Side-chain substitutions in a nanobody against a mycobacterial amidase

The target, an amidase from an unclassified Mycobacterium (possibly just one domain of it): MTRKHLVWLALGVLVLAGCSTSRPSAGVGAPSVSMSATAPAGPVSGNQVNIDEFAFVPLTLTVAAGTTVTWTNHDEEPHTVAASDGSFRSPGMGTGGTFSHTFSAPGKFDYICSIHPMMHGTVVVTS

The starting binder, a nanobody: QVQLQESGGGLVQPGGSLRLSCAASGTLSRTGGLGWYRQAPGKERELVASINGLDNTYYAESVEGRFTISRDNVKNTLYLQMNSLKPEDTAMYYCRDFRHKSWGQGTQVTVSS

A model of the two together, with the target as the first chain:
């Protein structure tokens, strides 16, 4: 067993307001926004659907018109995303594969995996 | 490696009912996909019903409303309840865990009029 984590950091700079609790309204000039912005490696959450364990997660995703939604397959098995109204259809996605579609008009878009049709999901697009 | 054993087949008159069971020697995937397939003589194997870990289901059009897939996580068993059976339902029936490629021996269902 090695015990090399002699960690000397922590120097006093305790906590500059990190950020986790930006509740205050004080944020007037602080668009703590959600700095969300910390440039995540991928799209902001809320416009992604993960495919895992033969399911689409989340089962229902709500986005504004104009949003691009990205599906990512985390299963070892291939999956597809096929709209019930025919408006979009992915090729087969192997592990780590992705598919994206931009929803330009409001509506409710149900879809399935065409290989495993018990897998279903919905994107609700608002104006 | 999971071994699957189907049971509950038999000879039944049209309009009758059967319940098929599929027991696994290991744990069936509770969060993966499970399904029942059938193969009639001279035909290719077809998916009849499937279910995932969220209990979302699929039924082939030819059996929808007559067949019900379910599973019992305590007994580690997949079921297919088959009602209003027709001669065209005659086939060998197989269960499958979609994460595994092997097939069991199947159980024969014969609907004779």
């Amino acid at each position: 067993m090695t015990r090399k984590h002699l960690v000397w950091l922590a120097l006093g700079v305790l906590v500059l307001a990190g950020c986790s609790t930006s509740r205050p309204s004080a944020g007037v000039g602080a668009p703590s926004v959600s700095m969300s912005a910390t440039a995540p490696a991928g799209p902001v959450s809320g416009n992604q659907v993960n495919i895992d364990e033969f399911a689409f997660v989340p089962l229902t995703l709500t986005v504004a018109a104009g949003t691009t939604v990205t599906w990512t397959n985390h299963d070892e098995e291939p999956h597809t995303v096929a709209a019930s109204d025919g408006s979009f259809r992915s090729p087969g996605m192997g592990t780590g594969g992705t598919f994206s579609h931009t929803f330009s008009a409001p509506g409710k878009f149900d879809y399935i995996c065409s290989i495993h049709p018990m897998m279903h999901g919905t994107v609700v697009v608002t104006s | 490696q999971v071994q699957l054993q189907e049971s509950g087949g038999g000879l039944v008159q049209p309009g009758g009912s059967l319940r098929l069971s599929c027991a696994a020697s290991g744990t069936l995937s509770r969060t993966g996909g499970l399904g029942w397939y059938r193969q009639a003589p001279g035909k290719e194997r077809e998916l009849v019903a499937s279910i995932n870990g969220l209990d979302n289901t699929y039924y082939a059009e030819s059996v929808e409303g007559r067949f019900t897939i379910s599973r019992d996580n305590v007994k580690n068993t997949l079921y297919l309840q088959m009602n209003s059976l027709k001669p065209e339902d005659t086939a060998m029936y197989y269960c499958r865990d979609f994460r595994h490629k092997s097939w069991g021996q199947g159980t024969q269902v014969t609907v004779s009029s």

The site is formed mostly by the target's loops, including the acidic E53, D75 and E77 and the ring-bearing or hydrophobic F54, H116, P117 and M118, with A55 and H120 on strands. Residues are numbered sequentially along each chain, without an antibody numbering scheme. All structures and binding outcomes here are computed, and none has been tested by experiment. Each mutant is compared with the reference, the best design up to that point.

What happens to affinity for the target when L54G is introduced into the binder? Predicted affinity falls. The binder's L54, in CDR2, packs against the target's A55, whereas glycine keeps no steady contact. The binder's R99 gains a salt bridge to the target's E77, but its T31 loses a hydrogen bond to the target's E53. Removing a hydrophobic contact and loosening the loop probably outweigh the new charge pair, and leucine stays.

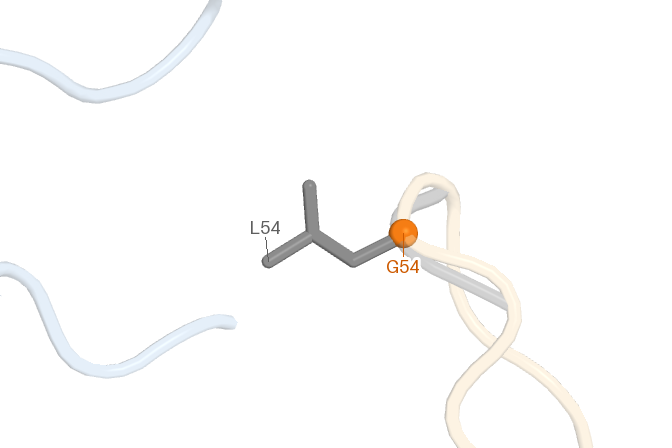
L54G, with the old binder laid onto the new pose and no target residue close enough to draw; in the close-ups, old side chains are gray, new ones orange and target residues blue. Throughout, dashed lines are the polar contacts of just the one model drawn; a bond that most other predictions lack is treated as absent in the text.

Is G33A expected to be affinity-enhancing or affinity-reducing? It is expected to be enhancing. Glycine at this CDR1 position only grazes the target's F54 and M118, while alanine packs against both. A methyl group seems to fill a small gap beside these hydrophobic side chains without bringing in a polar group that needs a partner. This mutant becomes the reference.

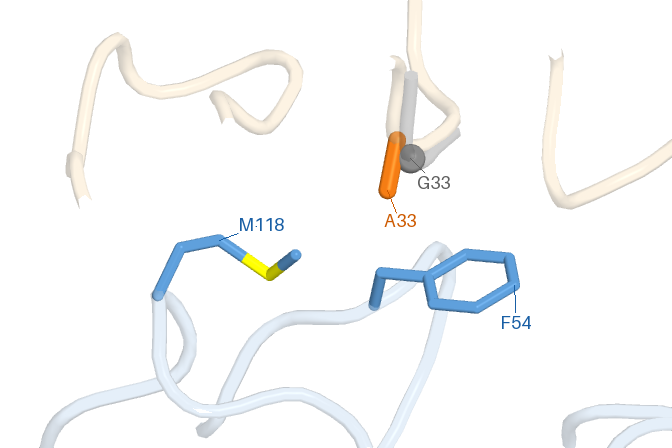
G33A beside the target's F54 and M118.

With Y58G, is binding to the target tightened or loosened? Greatly loosened, according to the prediction. The binder's Y58, in CDR2, lies against the target's P117 and M118, and with glycine there the complex can no longer be modelled with confidence. Aromatic rings pack well on proline and methionine, so this ring may be an anchor for the whole arrangement. The reference keeps its tyrosine.

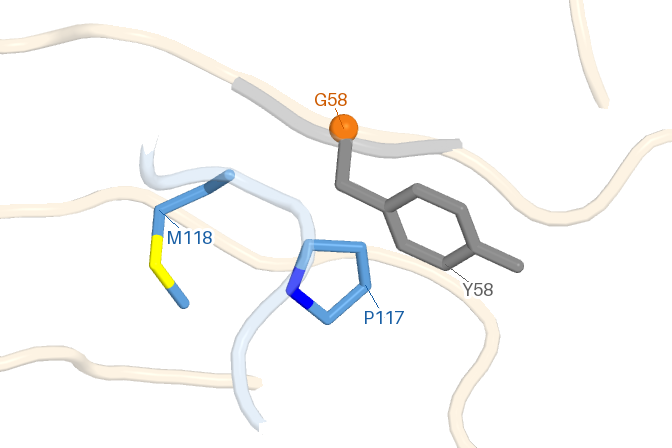
Y58G laid onto the earlier design's pose, with the target's P117 and M118.

Is the F98Y mutant worth pursuing for binding? Yes, it is predicted to bind better. In CDR3, both phenylalanine and tyrosine pack against the target's F54, H116 and M118, a surface well suited to an aromatic ring. No hydrogen bond to the target appears for the added hydroxyl, so the contacts leave the gain unexplained. Y98 joins A33 in the reference.

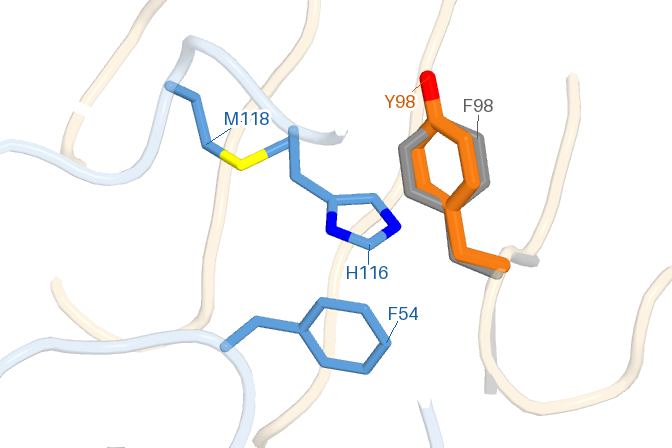
F98Y with the target's F54, H116 and M118.

Say we engineer Y58S into the binder. Gain, loss, or no real change in binding? A predicted loss. Serine still touches the target's P117 and M118, as tyrosine does, but a small polar side chain presumably covers far less of that nonpolar patch. The penalty is milder than with glycine, and the substitution is dropped.

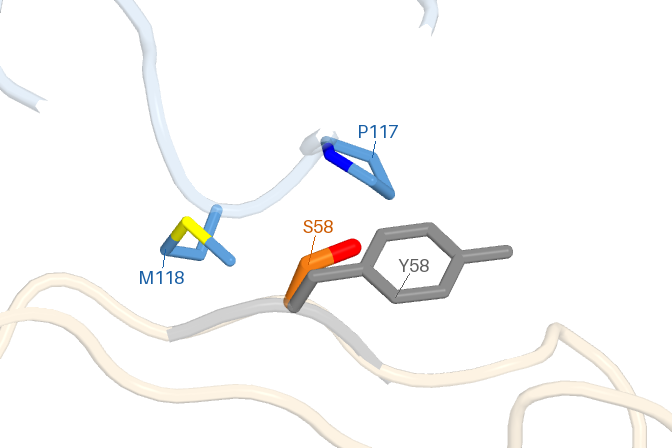
Y58S with the target's P117 and M118, the old binder laid onto the new pose.

What happens to affinity when T57V is introduced? Computed affinity holds steady. The binder's T57, in CDR2, hydrogen-bonds through its backbone to the target's H120; valine lacks that bond and just brushes the target's M118. The two side chains have similar shapes, and the lost bond apparently contributes little. Threonine remains.

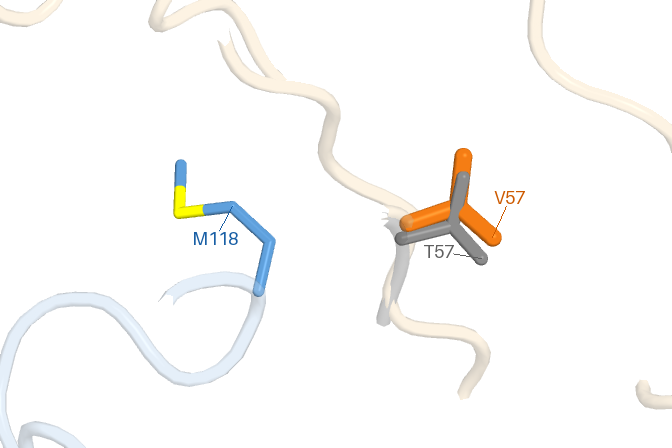
T57V near the target's M118.

Is G32I expected to enhance or reduce affinity? It is expected to enhance it. Glycine at this CDR1 position hardly reaches the target's E53 and F54, but isoleucine packs on E53, plausibly along the nonpolar stem of the glutamate. Elsewhere, the binder's R99 now packs on the target's E77, while its T31 and A33 lose their packing on the target's E53 and M118, respectively. The exchange is favorable overall, perhaps also because a branched residue steadies the loop. I32 is carried forward.

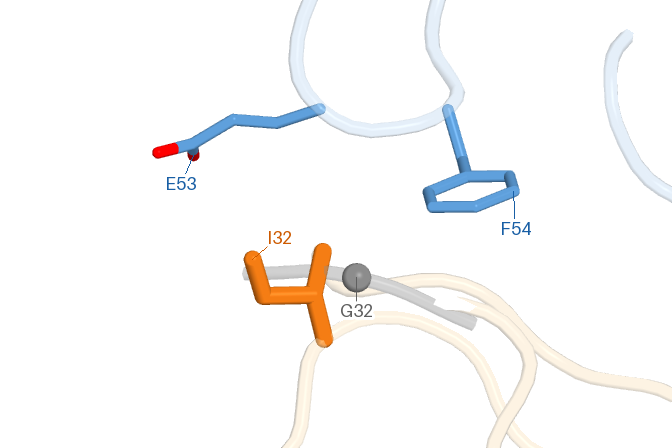
G32I beside the target's E53 and F54.

With I32Y, is binding tightened or loosened? Loosened, by the look of the model. Isoleucine's packing on the target's E53 disappears, and tyrosine finds no lasting contact to replace it. Taken with the glycine result, this suggests that the position rewards a compact side chain that can settle against the glutamate, and that bulk alone is not enough. Isoleucine stays.

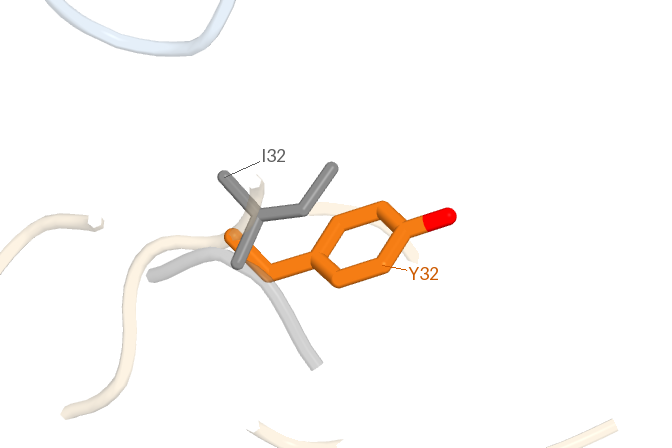
I32Y, with the old binder laid onto the new pose and no target residue near enough to draw.

Is the R99K mutant worth pursuing? Not for binding, which is predicted to be about the same. In the current reference, R99 of CDR3 packs on the target's F54 and E77 and forms salt bridges with D75 and E77. Lysine only skims the target's F54, E76 and E77. The contacts do not explain why so little changes, though keeping a positive charge near this acidic loop may be sufficient. Arginine is retained.

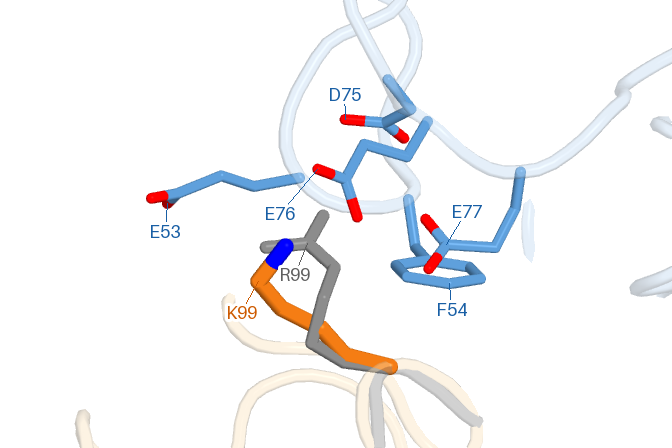
R99K with the target's E53, F54, D75, E76 and E77.

Say we engineer T57S into the binder. Gain, loss, or no real change? No real change is predicted. In this reference, T57 has only glancing contact with the target's M118 and H120, and serine behaves the same way. Since valine is also neutral, neither threonine's methyl nor its hydroxyl seems important to the interface. The reference is unchanged.

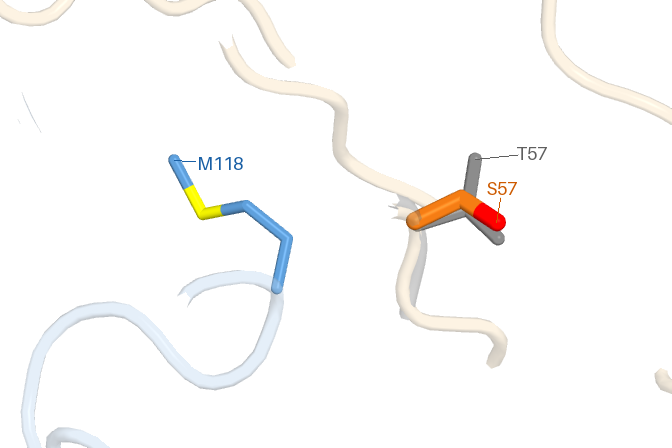
T57S near the target's M118.

What happens to affinity when S50F is introduced? Modelled affinity falls. Both serine and phenylalanine at this CDR2 position pack on the target's M118, but with the ring present the binder shifts. Its L47 and Y58 lose the target's P117, and its N52 loses the target's M118. New contacts form, with the binder's L47 on M118, its N52 on A55 and its G53 in a backbone hydrogen bond with E53, yet they do not compensate. The ring probably needs more room than the original arrangement offers, so serine is kept.

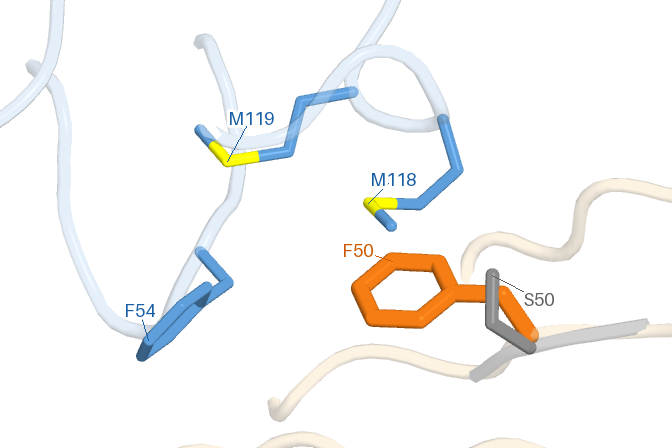
S50F with the target's F54, M118 and M119, the old binder laid onto the new pose.

Is A33S expected to be affinity-enhancing or affinity-reducing? It is expected to be strongly reducing. Serine packs on the target's F54 just as alanine does, but the binder's I32 loses its packing on the target's E53 and its R99 loses its packing on E77. A hydrogen bond from the binder's T31 to E53 does not make up the difference. Burying a hydroxyl against a phenyl ring is a likely cost, although the contacts alone hardly account for so large a drop. Alanine stays.

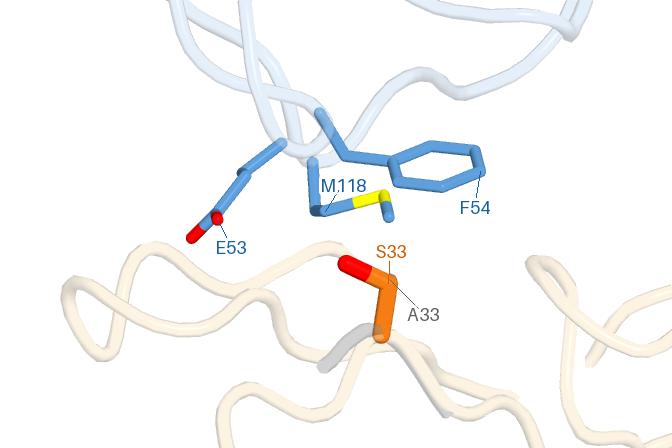
A33S with the target's E53, F54 and M118, the old binder laid onto the new pose.

With N52R, is binding tightened or loosened? Sharply loosened, the prediction says. The binder's N52, in CDR2, hydrogen-bonds to the backbone of the target's F54 and packs on M118. Arginine keeps those contacts, adds a bond to the target's E53 backbone and packs on F54 and A55 as well. Its neighbors pay for this: the binder's S50 loses the target's M118, its L54 loses A55, and its I32 moves from E53 to F54. A long, charged side chain with no salt bridge probably crowds this spot, so extra contacts need not mean a better fit. Asparagine is retained.

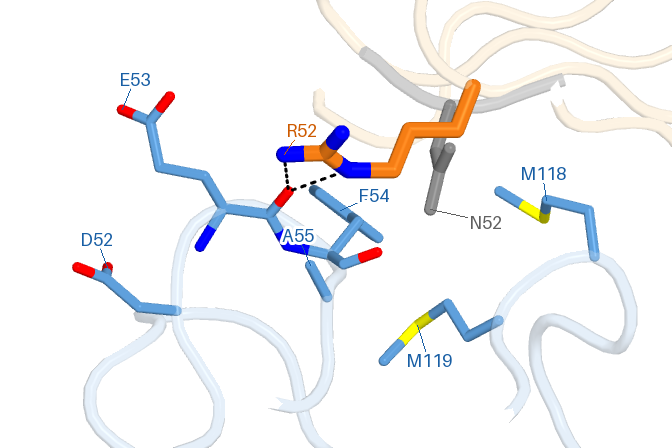
N52R with the target's D52, E53, F54, A55, M118 and M119.

Is the Y58F mutant worth pursuing? Not for binding, as predicted affinity is essentially unchanged. The pose shifts, but phenylalanine packs on the target's P117 and M118 as tyrosine does. Set beside the glycine and serine results, this points to the ring as the useful part and the hydroxyl as dispensable. The reference keeps Y58.

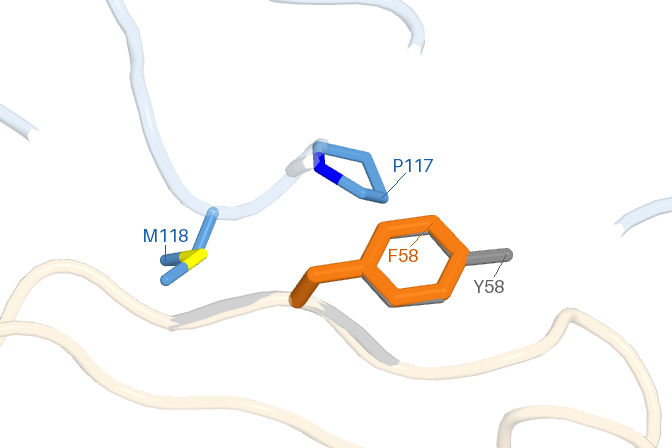
Y58F with the target's P117 and M118, the old binder laid onto the new pose.

Say we engineer Y58W into the binder. Gain, loss, or no real change? The model gives a loss. Tryptophan still packs on the target's P117 and M118, while the binder's R99 loses its packing on the target's E77. The larger double ring may seat the binder less well. Across the substitutions at this position, a single six-membered ring appears to fit best, and tyrosine stays.

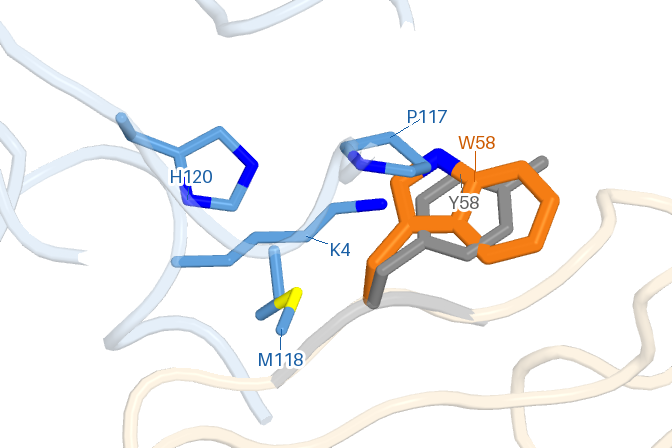
Y58W with the target's K4, P117, M118 and H120, the old binder laid onto the new pose.

What happens to affinity when Y98W is introduced? Predicted affinity falls. Tryptophan meets the same target residues as tyrosine, F54, H116 and M118, so the contacts offer no direct explanation. One possibility is that this surface accommodates a single ring, with or without a hydroxyl, more easily than a broad indole. Y98 is kept.

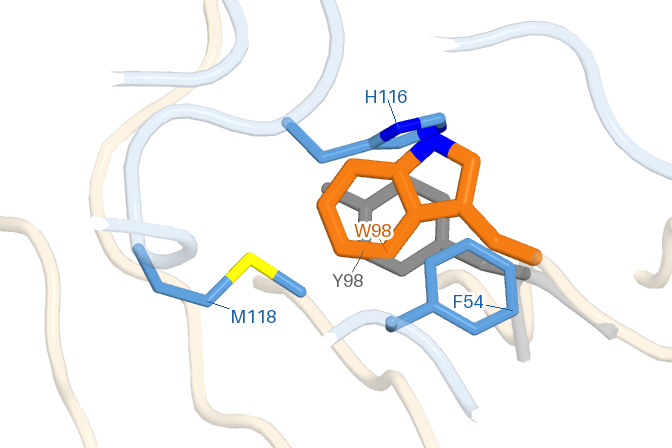
Y98W with the target's F54, H116 and M118.

Is N56Q expected to enhance or reduce affinity? It is expected to enhance it. In the reference, N56 of CDR2 is only in faint contact with the target's L59, M118 and H120. Glutamine packs on H120 and hydrogen-bonds to both its backbone and its side chain, and the binder's L54 gains packing on the target's L59. The extra methylene likely gives the same amide group the reach it needs. This mutant becomes the reference.

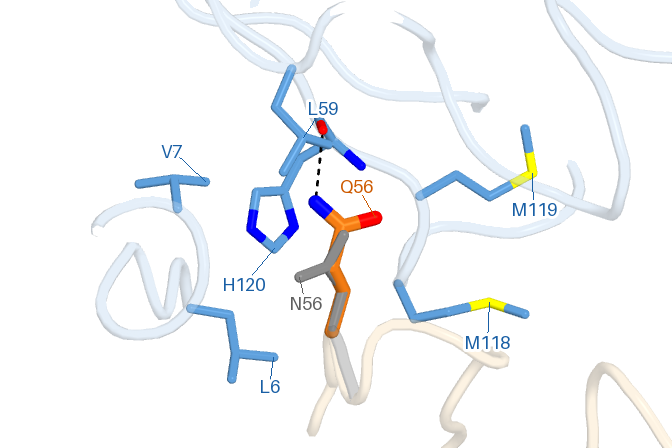
N56Q with the target's L6, V7, L59, M118, M119 and H120, the old binder laid onto the new pose.

The best design overall carries G32I, G33A, N56Q and F98Y. It is predicted to bind far better than the starting nanobody, and its interface is modelled with confidence.

Its sequence is: QVQLQESGGGLVQPGGSLRLSCAASGTLSRTIALGWYRQAPGKERELVASINGLDQTYYAESVEGRFTISRDNVKNTLYLQMNSLKPEDTAMYYCRDYRHKSWGQGTQVTVSS

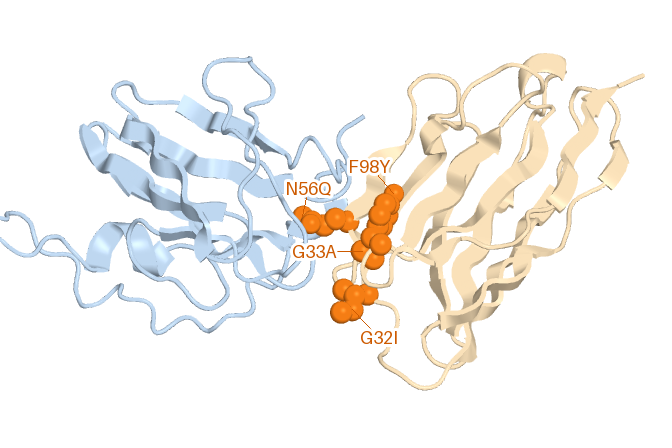
The whole final complex, with the target pale blue, the binder pale orange and the side chains that differ from the start as orange spheres.

The predictions favor a binder that covers the target's F54, H116, P117 and M118 with well-sized side chains. That means tyrosine at binder position 98 and tyrosine or phenylalanine at 58, with the framework's L47 also resting on the target's P117. Close by, they favor short side chains: alanine at 33 against the target's F54, serine at 50 against M118, and asparagine at 52 bonding to the F54 backbone.

Around that center, they favor isoleucine at binder position 32 on the target's E53, leucine at 54 on the target's A55 and L59, and glutamine at 56 to reach H120. Either arginine or lysine serves at binder position 99, near the target's acidic loop, and position 57 tolerates threonine, valine or serine. The changes predicted to weaken binding, and so the ones to avoid, are stripping the side chain from binder position 54, removing the ring at 58, adding a hydroxyl at 33, and introducing oversized residues: tyrosine at 32, phenylalanine at 50, arginine at 52, or tryptophan at 58 or 98.